A tyrosine of the target, a DUF4157 domain-containing protein from Pseudomonadota, offered two kinds of recognition at once: a ring to pack against and a backbone open to hydrogen bonding. Around it lay helices and loops rich in nonpolar side chains, faced by a helical minibinder of 63 residues. All structures and binding effects described here came from computation rather than measurement.

Target sequence: MSIHRLTKRLFLLGLCGVLTACMVVRKPSETELRALDHPPSAVQAKLDRFYPLTLAWYEEVERQMLAQGRMLSSQEKALAQRLGVKFPENVRIVVLEKFPMPSNHELATEAEKLGLGGALEGGRAMGYAIMLKPKLADNPTVIAHELVHVAQHDRLGREAFLRRYLAELEMMGYARSPLELEAYARQSAR

Starting binder sequence: NDLTVDELIDVIGYILLNYEFIDPEDLKDAYKKVKKNYDKFSKEDKEEAKEDFEMFKKIVENL

Backbone model:
Amino acid sequence: MSIHRLTKRLFLLGLCGVLTACMVVRKPSETELRALDHPPSAVQAKLDRFYPLTLAWYEEVERQMLAQGRMLSSQEKALAQRLGVKFPENVRIVVLEKFPMPSNHELATEAEKLGLGGALEGGRAMGYAIMLKPKLADNPTVIAHELVHVAQHDRLGREAFLRRYLAELEMMGYARSPLELEAYARQSAR
Amino acid sequence: NDLTVDELIDVIGYILLNYEFIDPEDLKDAYKKVKKNYDKFSKEDKEEAKEDFEMFKKIVENL
């Protein structure tokens, strides 16, 4: 393959792939951000019903994952500290082909709509437990993304973090969630 | 399991943010499912999701 063909392919792929996500994924408006503090009554009722189910599932999965997996490397601990994780030594990374799903049918149905537990989910953070698919087990960008979620959990506390995340998902979806957008903005940190 | 227009746009948004970390075969499979759902949309819903769908289509075409 000539140098000219390779350069042309890299240029075209880079422009199409890298810049497209920024143009399509719209950040929430200031009005939408304020609505997160005062969700509509129907949204609030749904959040109040799902929060205890989500908390119970979240704590059980975290407990199971923290009982196994690997600690962060020294380099990963330094990254975690820079990202705001209070206790990098407590993080565990578990490599799994299939991530746990809720046993509650209604919660599992909602999670499946969001792509949880499917082939496209590459990583998940639940408290101090990080789950990664085998192909991403050593990917520093995916690890950094999940460490931002550990840091968010530390910053907000578990109840406030879970309630905010559920509200963001319900009102804005995953791709426009302020918590997810922070993680995407910071995942290139080294 | 059909998605609403907002749910499909969100799935595409996830893919647009993550496609470099997703195997090409999984992207192709996701595209088939997304296209099937998109093709069932009303004219109004297709127009709402059109830009997002076309961006995903381009990613798959360049695999």

That tyrosine, Tyr174, met Asp10 and Tyr14 of the binder's first helix. Farther along the helix, Leu16 and Leu17 lay against a nonpolar stretch of the target that included Ala21, Val24 and Val25. Binder residues Glu7 and Asp23 formed salt bridges with the target's Lys113 and Lys135, respectively. Each variant was compared with the parent sequence, the best design up to that point.

K58E, in the binder's third helix, left predicted affinity about the same. Neither side chain kept a steady contact with the target. The pose shifted and binder Glu7 lost its salt bridge to target Lys113, at no evident net cost, and the parent sequence was retained.

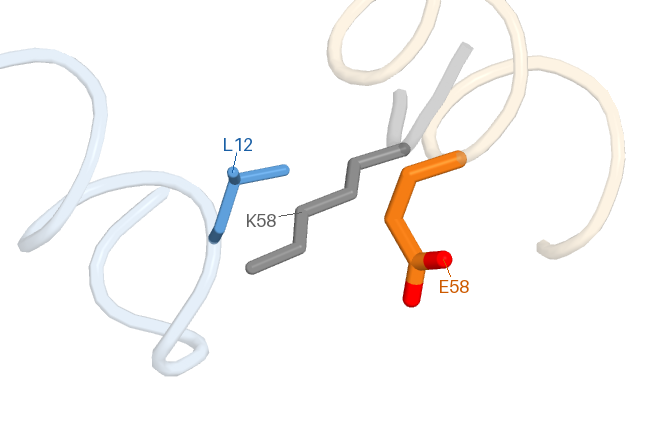
K58E near target Leu12, with the old side chain in gray, the new one in orange and target residues in blue. Here and below, any dashes link polar atoms that lie close in one sampled model; the text counts only contacts that most of the models share.

L17F was computed to be favorable. Leucine had packed against the target's Val25, Ala175 and Tyr184; phenylalanine kept these and also reached Val18, Ala21 and Leu181, suggesting that the broad ring filled the nonpolar hollow more completely. The binder shifted, giving up the Glu7 salt bridge, while its Tyr19 gained hydrogen bonds to target Thr20 and the backbone of Leu15. This variant became the parent sequence.

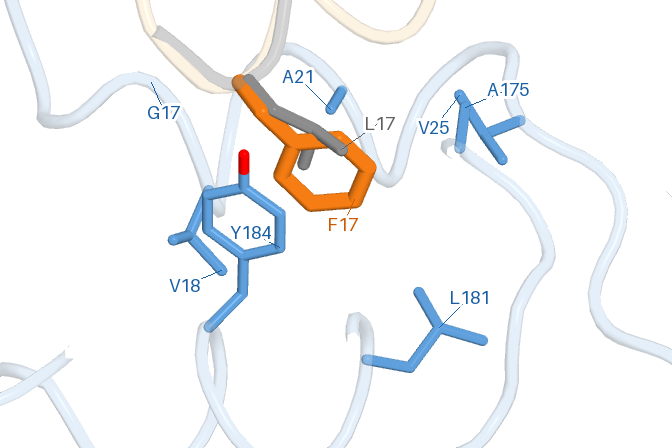
L17F among target residues Val18, Ala21, Val25, Ala175, Leu181 and Tyr184.

With F17S, predicted affinity fell sharply. Serine hydrogen-bonded to target Arg26 but preserved only Tyr184 among the ring's packing partners. The shifted binder formed salt bridges from Glu48 and Asp52 to the target's Arg5 and Lys8, which apparently could not repay the lost nonpolar burial.

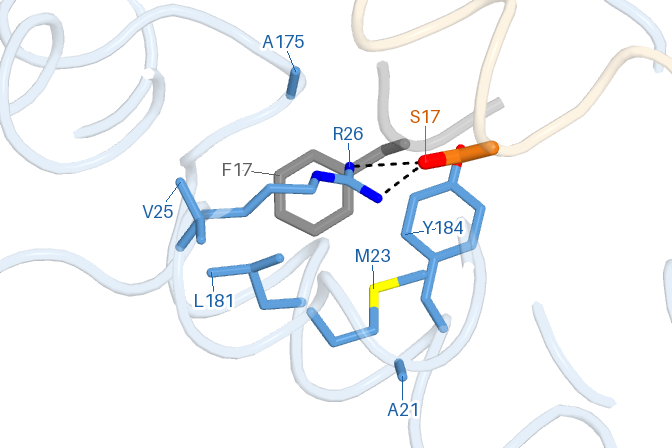
F17S with target residues Ala21, Val25, Arg26, Ala175 and Tyr184.

L16F was expected to reduce affinity. The larger side chain added target Val24 to leucine's contact with Ala21, and new contacts appeared along the binder's third helix. However, binder Phe17 lost target Val18, and binder Tyr19 lost target Leu15 and Gly17. Extra bulk here seemed to unseat its neighbors.

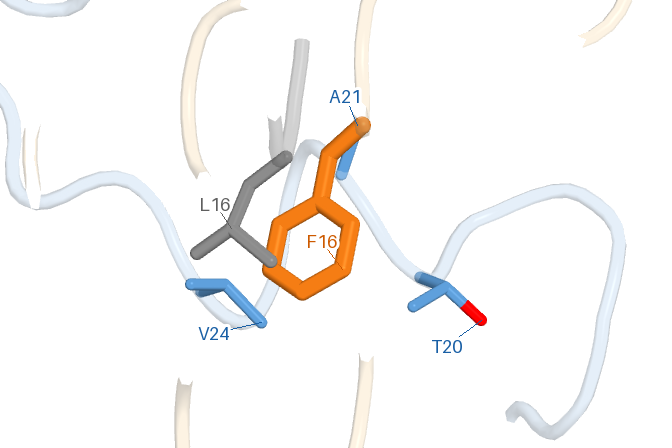
L16F beside target residues Thr20, Ala21 and Val24.

F17W made no appreciable difference to predicted affinity. Tryptophan kept most of phenylalanine's packing, exchanged target Val25 for Cys22 and hydrogen-bonded to the backbone of Ala175. The hollow evidently had room for a larger ring without rewarding it, so Phe17 stayed.

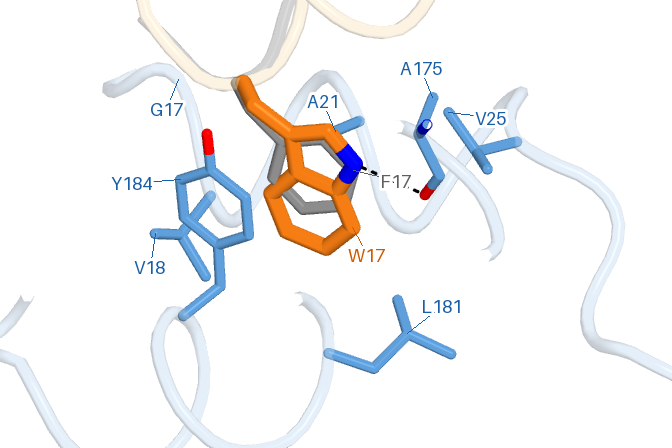
F17W among target residues Val18, Ala21, Val25, Ala175, Leu181 and Tyr184.

Predicted affinity rose with Y14K. Tyrosine had packed against the target's Leu120 and Tyr174 and hydrogen-bonded to the Leu120 backbone. Lysine still lay against Tyr174 but bonded to the backbone of Leu114 instead, and binder Asp26 gained contact with target Ala119. A flexible chain ending in a charged donor may have suited this spot better than a rigid phenol. The substitution joined Phe17 in the parent sequence.

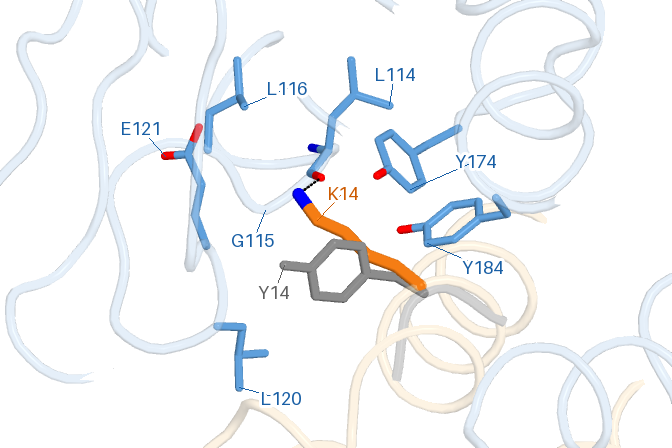
Y14K with target residues Leu114, Gly115, Leu116, Leu120 and Tyr174.

K36S was computed to be neutral. This position in the binder's second helix had no steady target contact as either lysine or serine, and the substitution was not carried forward.

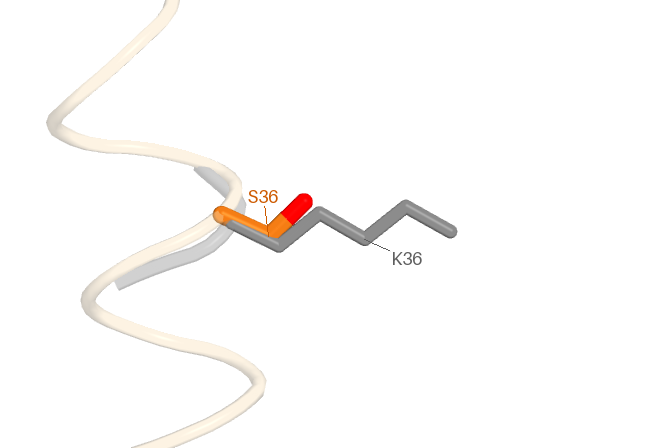
K36S, with no target residue close enough to be drawn.

The K14L variant was far less likely to bind, by the model. Leucine packed against the target's Leu120 and Tyr174, much as tyrosine had, but its side chain could not replace lysine's hydrogen bond to Leu114. The pose shifted, pulling binder Leu16 and Phe17 off target Ala21 and Phe17 off Val18. Packing alone appeared insufficient at position 14.

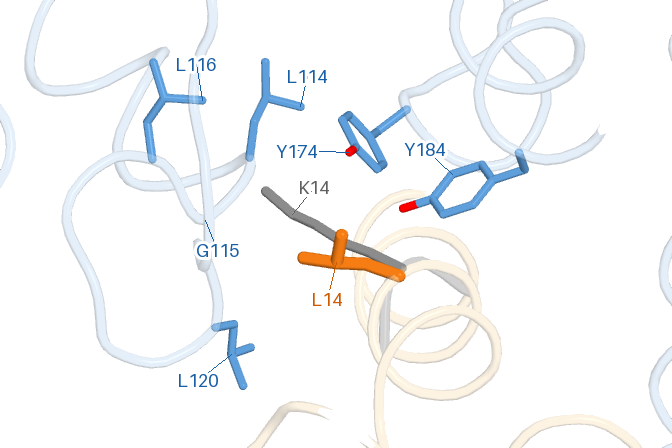
K14L with target residues Leu114, Leu116, Leu120 and Tyr174.

After E51D, in the binder's third helix, predicted affinity held roughly steady. Glutamate had rested against target Val24, which the shorter aspartate only grazed. That contact probably contributed little, and the parent sequence stood.

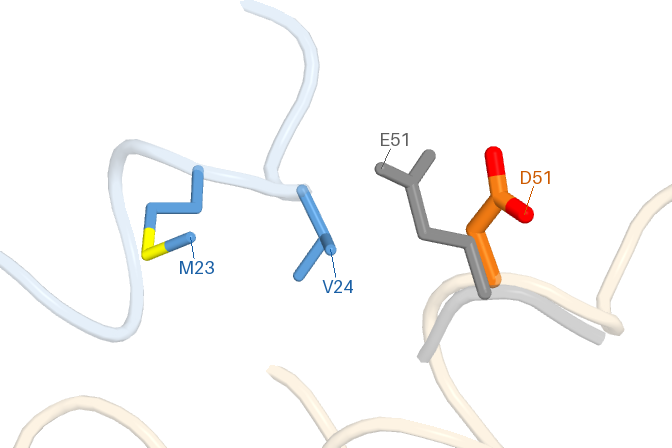
E51D beside target residues Met23 and Val24.

F17H was computed to be unfavorable. Of phenylalanine's partners on the target, histidine held only Tyr184. The binder moved, its Ile9 and Asp52 meeting target Arg26 while its Tyr19 left Gly17 and Thr20 of the target. Although aromatic, the imidazole was probably too small and polar for the hollow.

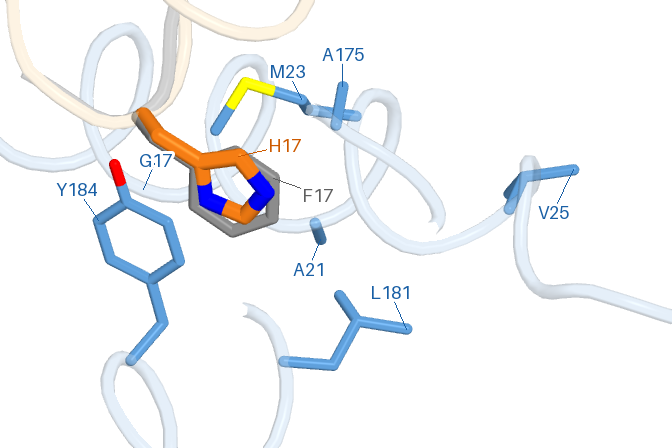
F17H among target residues Ala21, Val25, Ala175, Leu181 and Tyr184.

K14R was expected neither to enhance nor to reduce affinity. Arginine reproduced both the hydrogen bond to the target's Leu114 backbone and the packing on Tyr174, consistent with a preference for a long, positively charged donor. Lysine was kept.

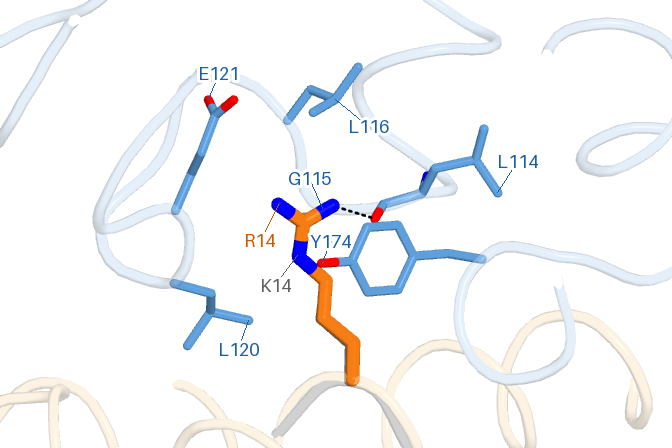
K14R with target residues Leu114, Gly115, Leu116 and Tyr174.

D10A caused a steep fall in predicted affinity. Aspartate had nestled against the target's Gly173 and Tyr174, hydrogen-bonding to the backbone of Tyr174 and Ala175. A carboxylate is well suited to backbone NH groups near the start of a helix, and a methyl group cannot accept such bonds. The alanine variant could not be placed on the target with confidence, so its contacts were unknown, but the result suggested that Asp10 served as an anchor.

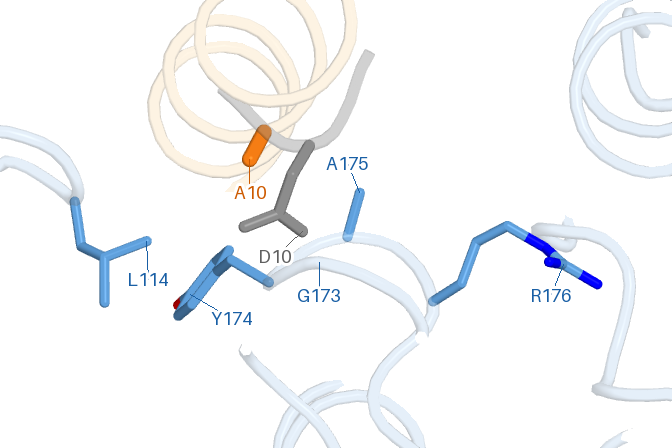
D10A beside target residues Gly173, Tyr174, Ala175 and Arg176.

D23Y, in the loop after the binder's first helix, was computed to be strongly unfavorable. Tyrosine still touched target Lys135 but could not form aspartate's salt bridge. A new backbone hydrogen bond between binder Phe21 and that lysine did not compensate, which pointed to the charge pairing as the valuable feature.

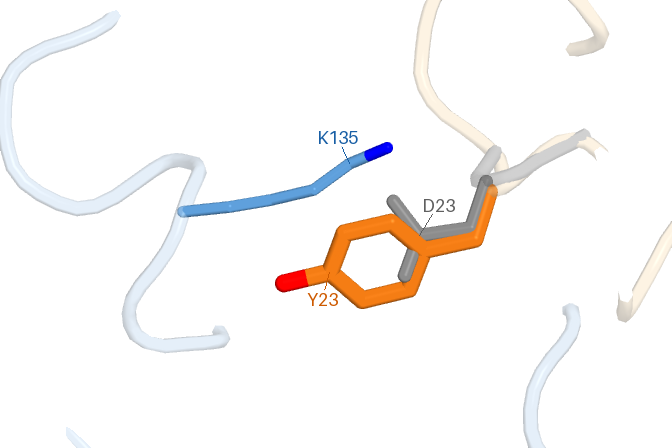
D23Y beside target Lys135.

F17M was expected to reduce affinity greatly. Like the original leucine, methionine reached the target's Val25, Ala175 and Tyr184 but missed Val18, Ala21 and Leu181. Binder Leu16 and Tyr19 also lost contacts. Nonpolar character was apparently not enough without the breadth and rigidity of a ring.

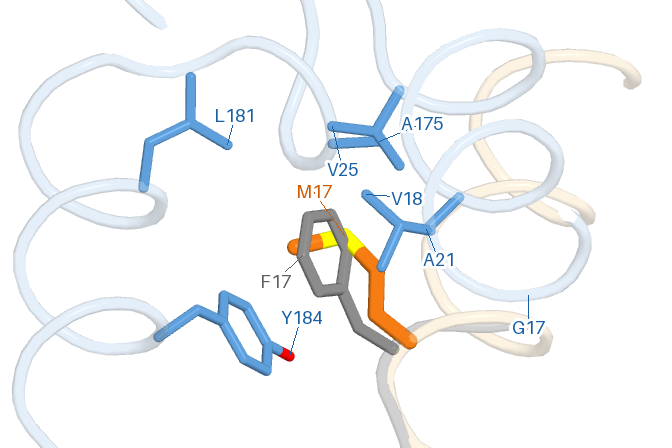
F17M among target residues Val18, Ala21, Val25, Ala175, Leu181 and Tyr184.

By the model, I59Q made the binder much less likely to bind. Isoleucine, in the third helix, had merely brushed target Thr20, and glutamine made no lasting contact, too small a difference to explain the result. Yet binder Leu16, Phe17 and Tyr19 each lost an interaction with the target. Ile59 may have helped hold the binder's own helices together, supporting the interface from behind.

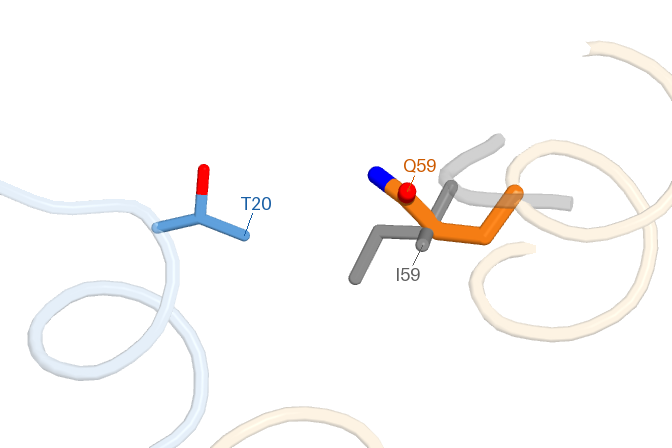
I59Q near target Thr20.

Predicted affinity dropped markedly with G13E. Glycine had sat just within reach of the target's Ala21, Val25 and Ala175, whereas glutamate only skimmed Ala175. The pose changed, and binder Leu16, Phe17 and Tyr19 lost packing. A long, charged side chain probably did not fit where the first helix approached this nonpolar surface so closely.

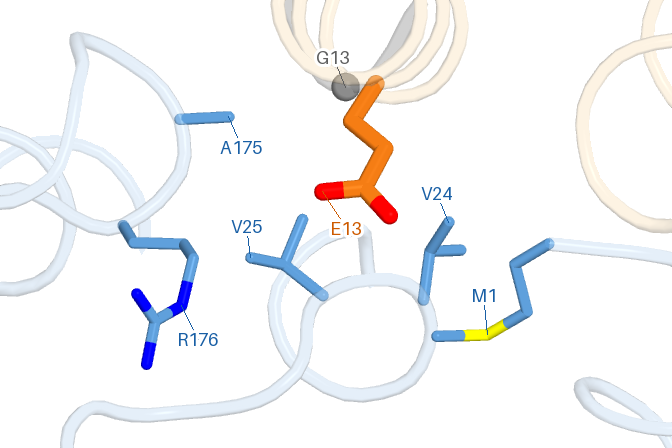
G13E with target residues Val24, Val25, Ala175 and Arg176.

F17Y left predicted affinity essentially unchanged. Tyrosine retained the target's Val18, Ala21, Ala175, Leu181 and Tyr184, losing only Val25. As with tryptophan, a large ring seemed sufficient even when it carried a polar group, and phenylalanine remained in the parent sequence.

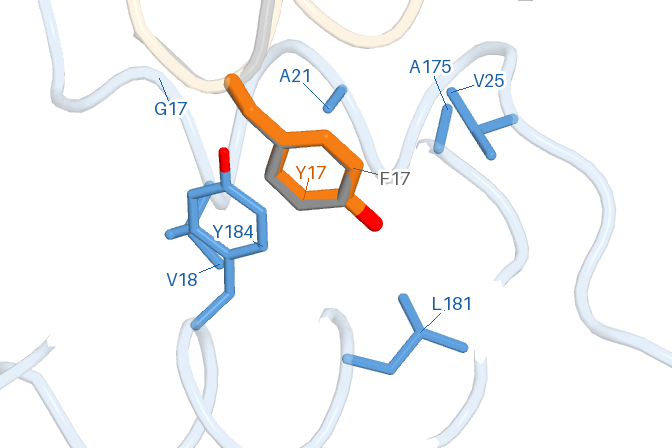
F17Y among target residues Val18, Ala21, Val25, Ala175, Leu181 and Tyr184.

L16K was computed to be highly unfavorable. Leucine had packed against target Ala21, while the lysine variant gave no reliable pose from which to read contacts. Placing a charge against this nonpolar patch was a plausible cause.

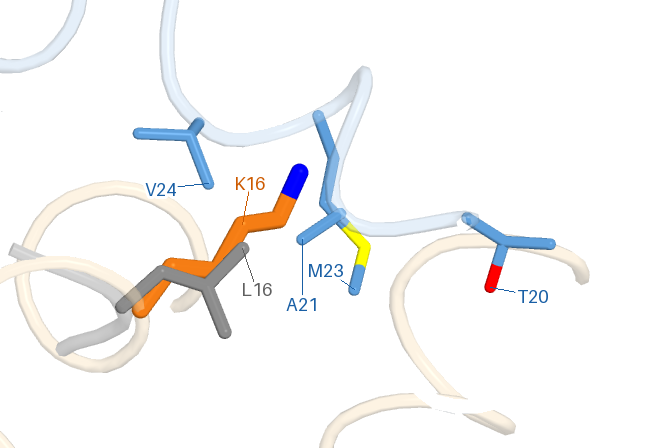
L16K beside target residues Thr20, Ala21, Met23 and Val24.

The best design overall carried L17F and Y14K. It had a confidently modelled interface and was expected to bind better than the starting sequence.

Final binder sequence: NDLTVDELIDVIGKILFNYEFIDPEDLKDAYKKVKKNYDKFSKEDKEEAKEDFEMFKKIVENL

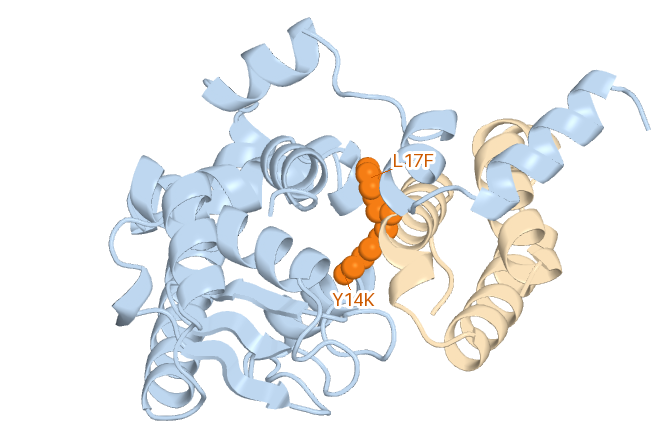
The whole final complex, with the target in pale blue, the binder in pale orange and the side chains that differ from the start as orange spheres.

The predictions favored a binder whose first helix combined nonpolar packing with well-placed polar groups. Position 17 called for a large aromatic ring, whether phenylalanine, tyrosine or tryptophan, in the hollow lined by the target's Val18, Ala21, Ala175, Leu181 and Tyr184. Position 14 did best with lysine or arginine, lying against target Tyr174 and bonding to the Leu114 backbone. Aspartate was preferred at position 10, for the backbone of target Tyr174 and Ala175, and at position 23, for target Lys135. Glycine at 13, leucine at 16 and isoleucine at 59 were worth preserving, while positions 36, 51 and 58 tolerated the changes tried. Binder Tyr19 and Phe21 also lay in the interface but were never varied.

The predictions disfavored small or aliphatic side chains at position 17, a purely nonpolar one at 14, removal of the carboxylate at 10 or 23, a long acidic side chain at 13, added bulk or charge at 16, and a polar replacement at 59. New salt bridges elsewhere did not make up for disturbed packing around Phe17.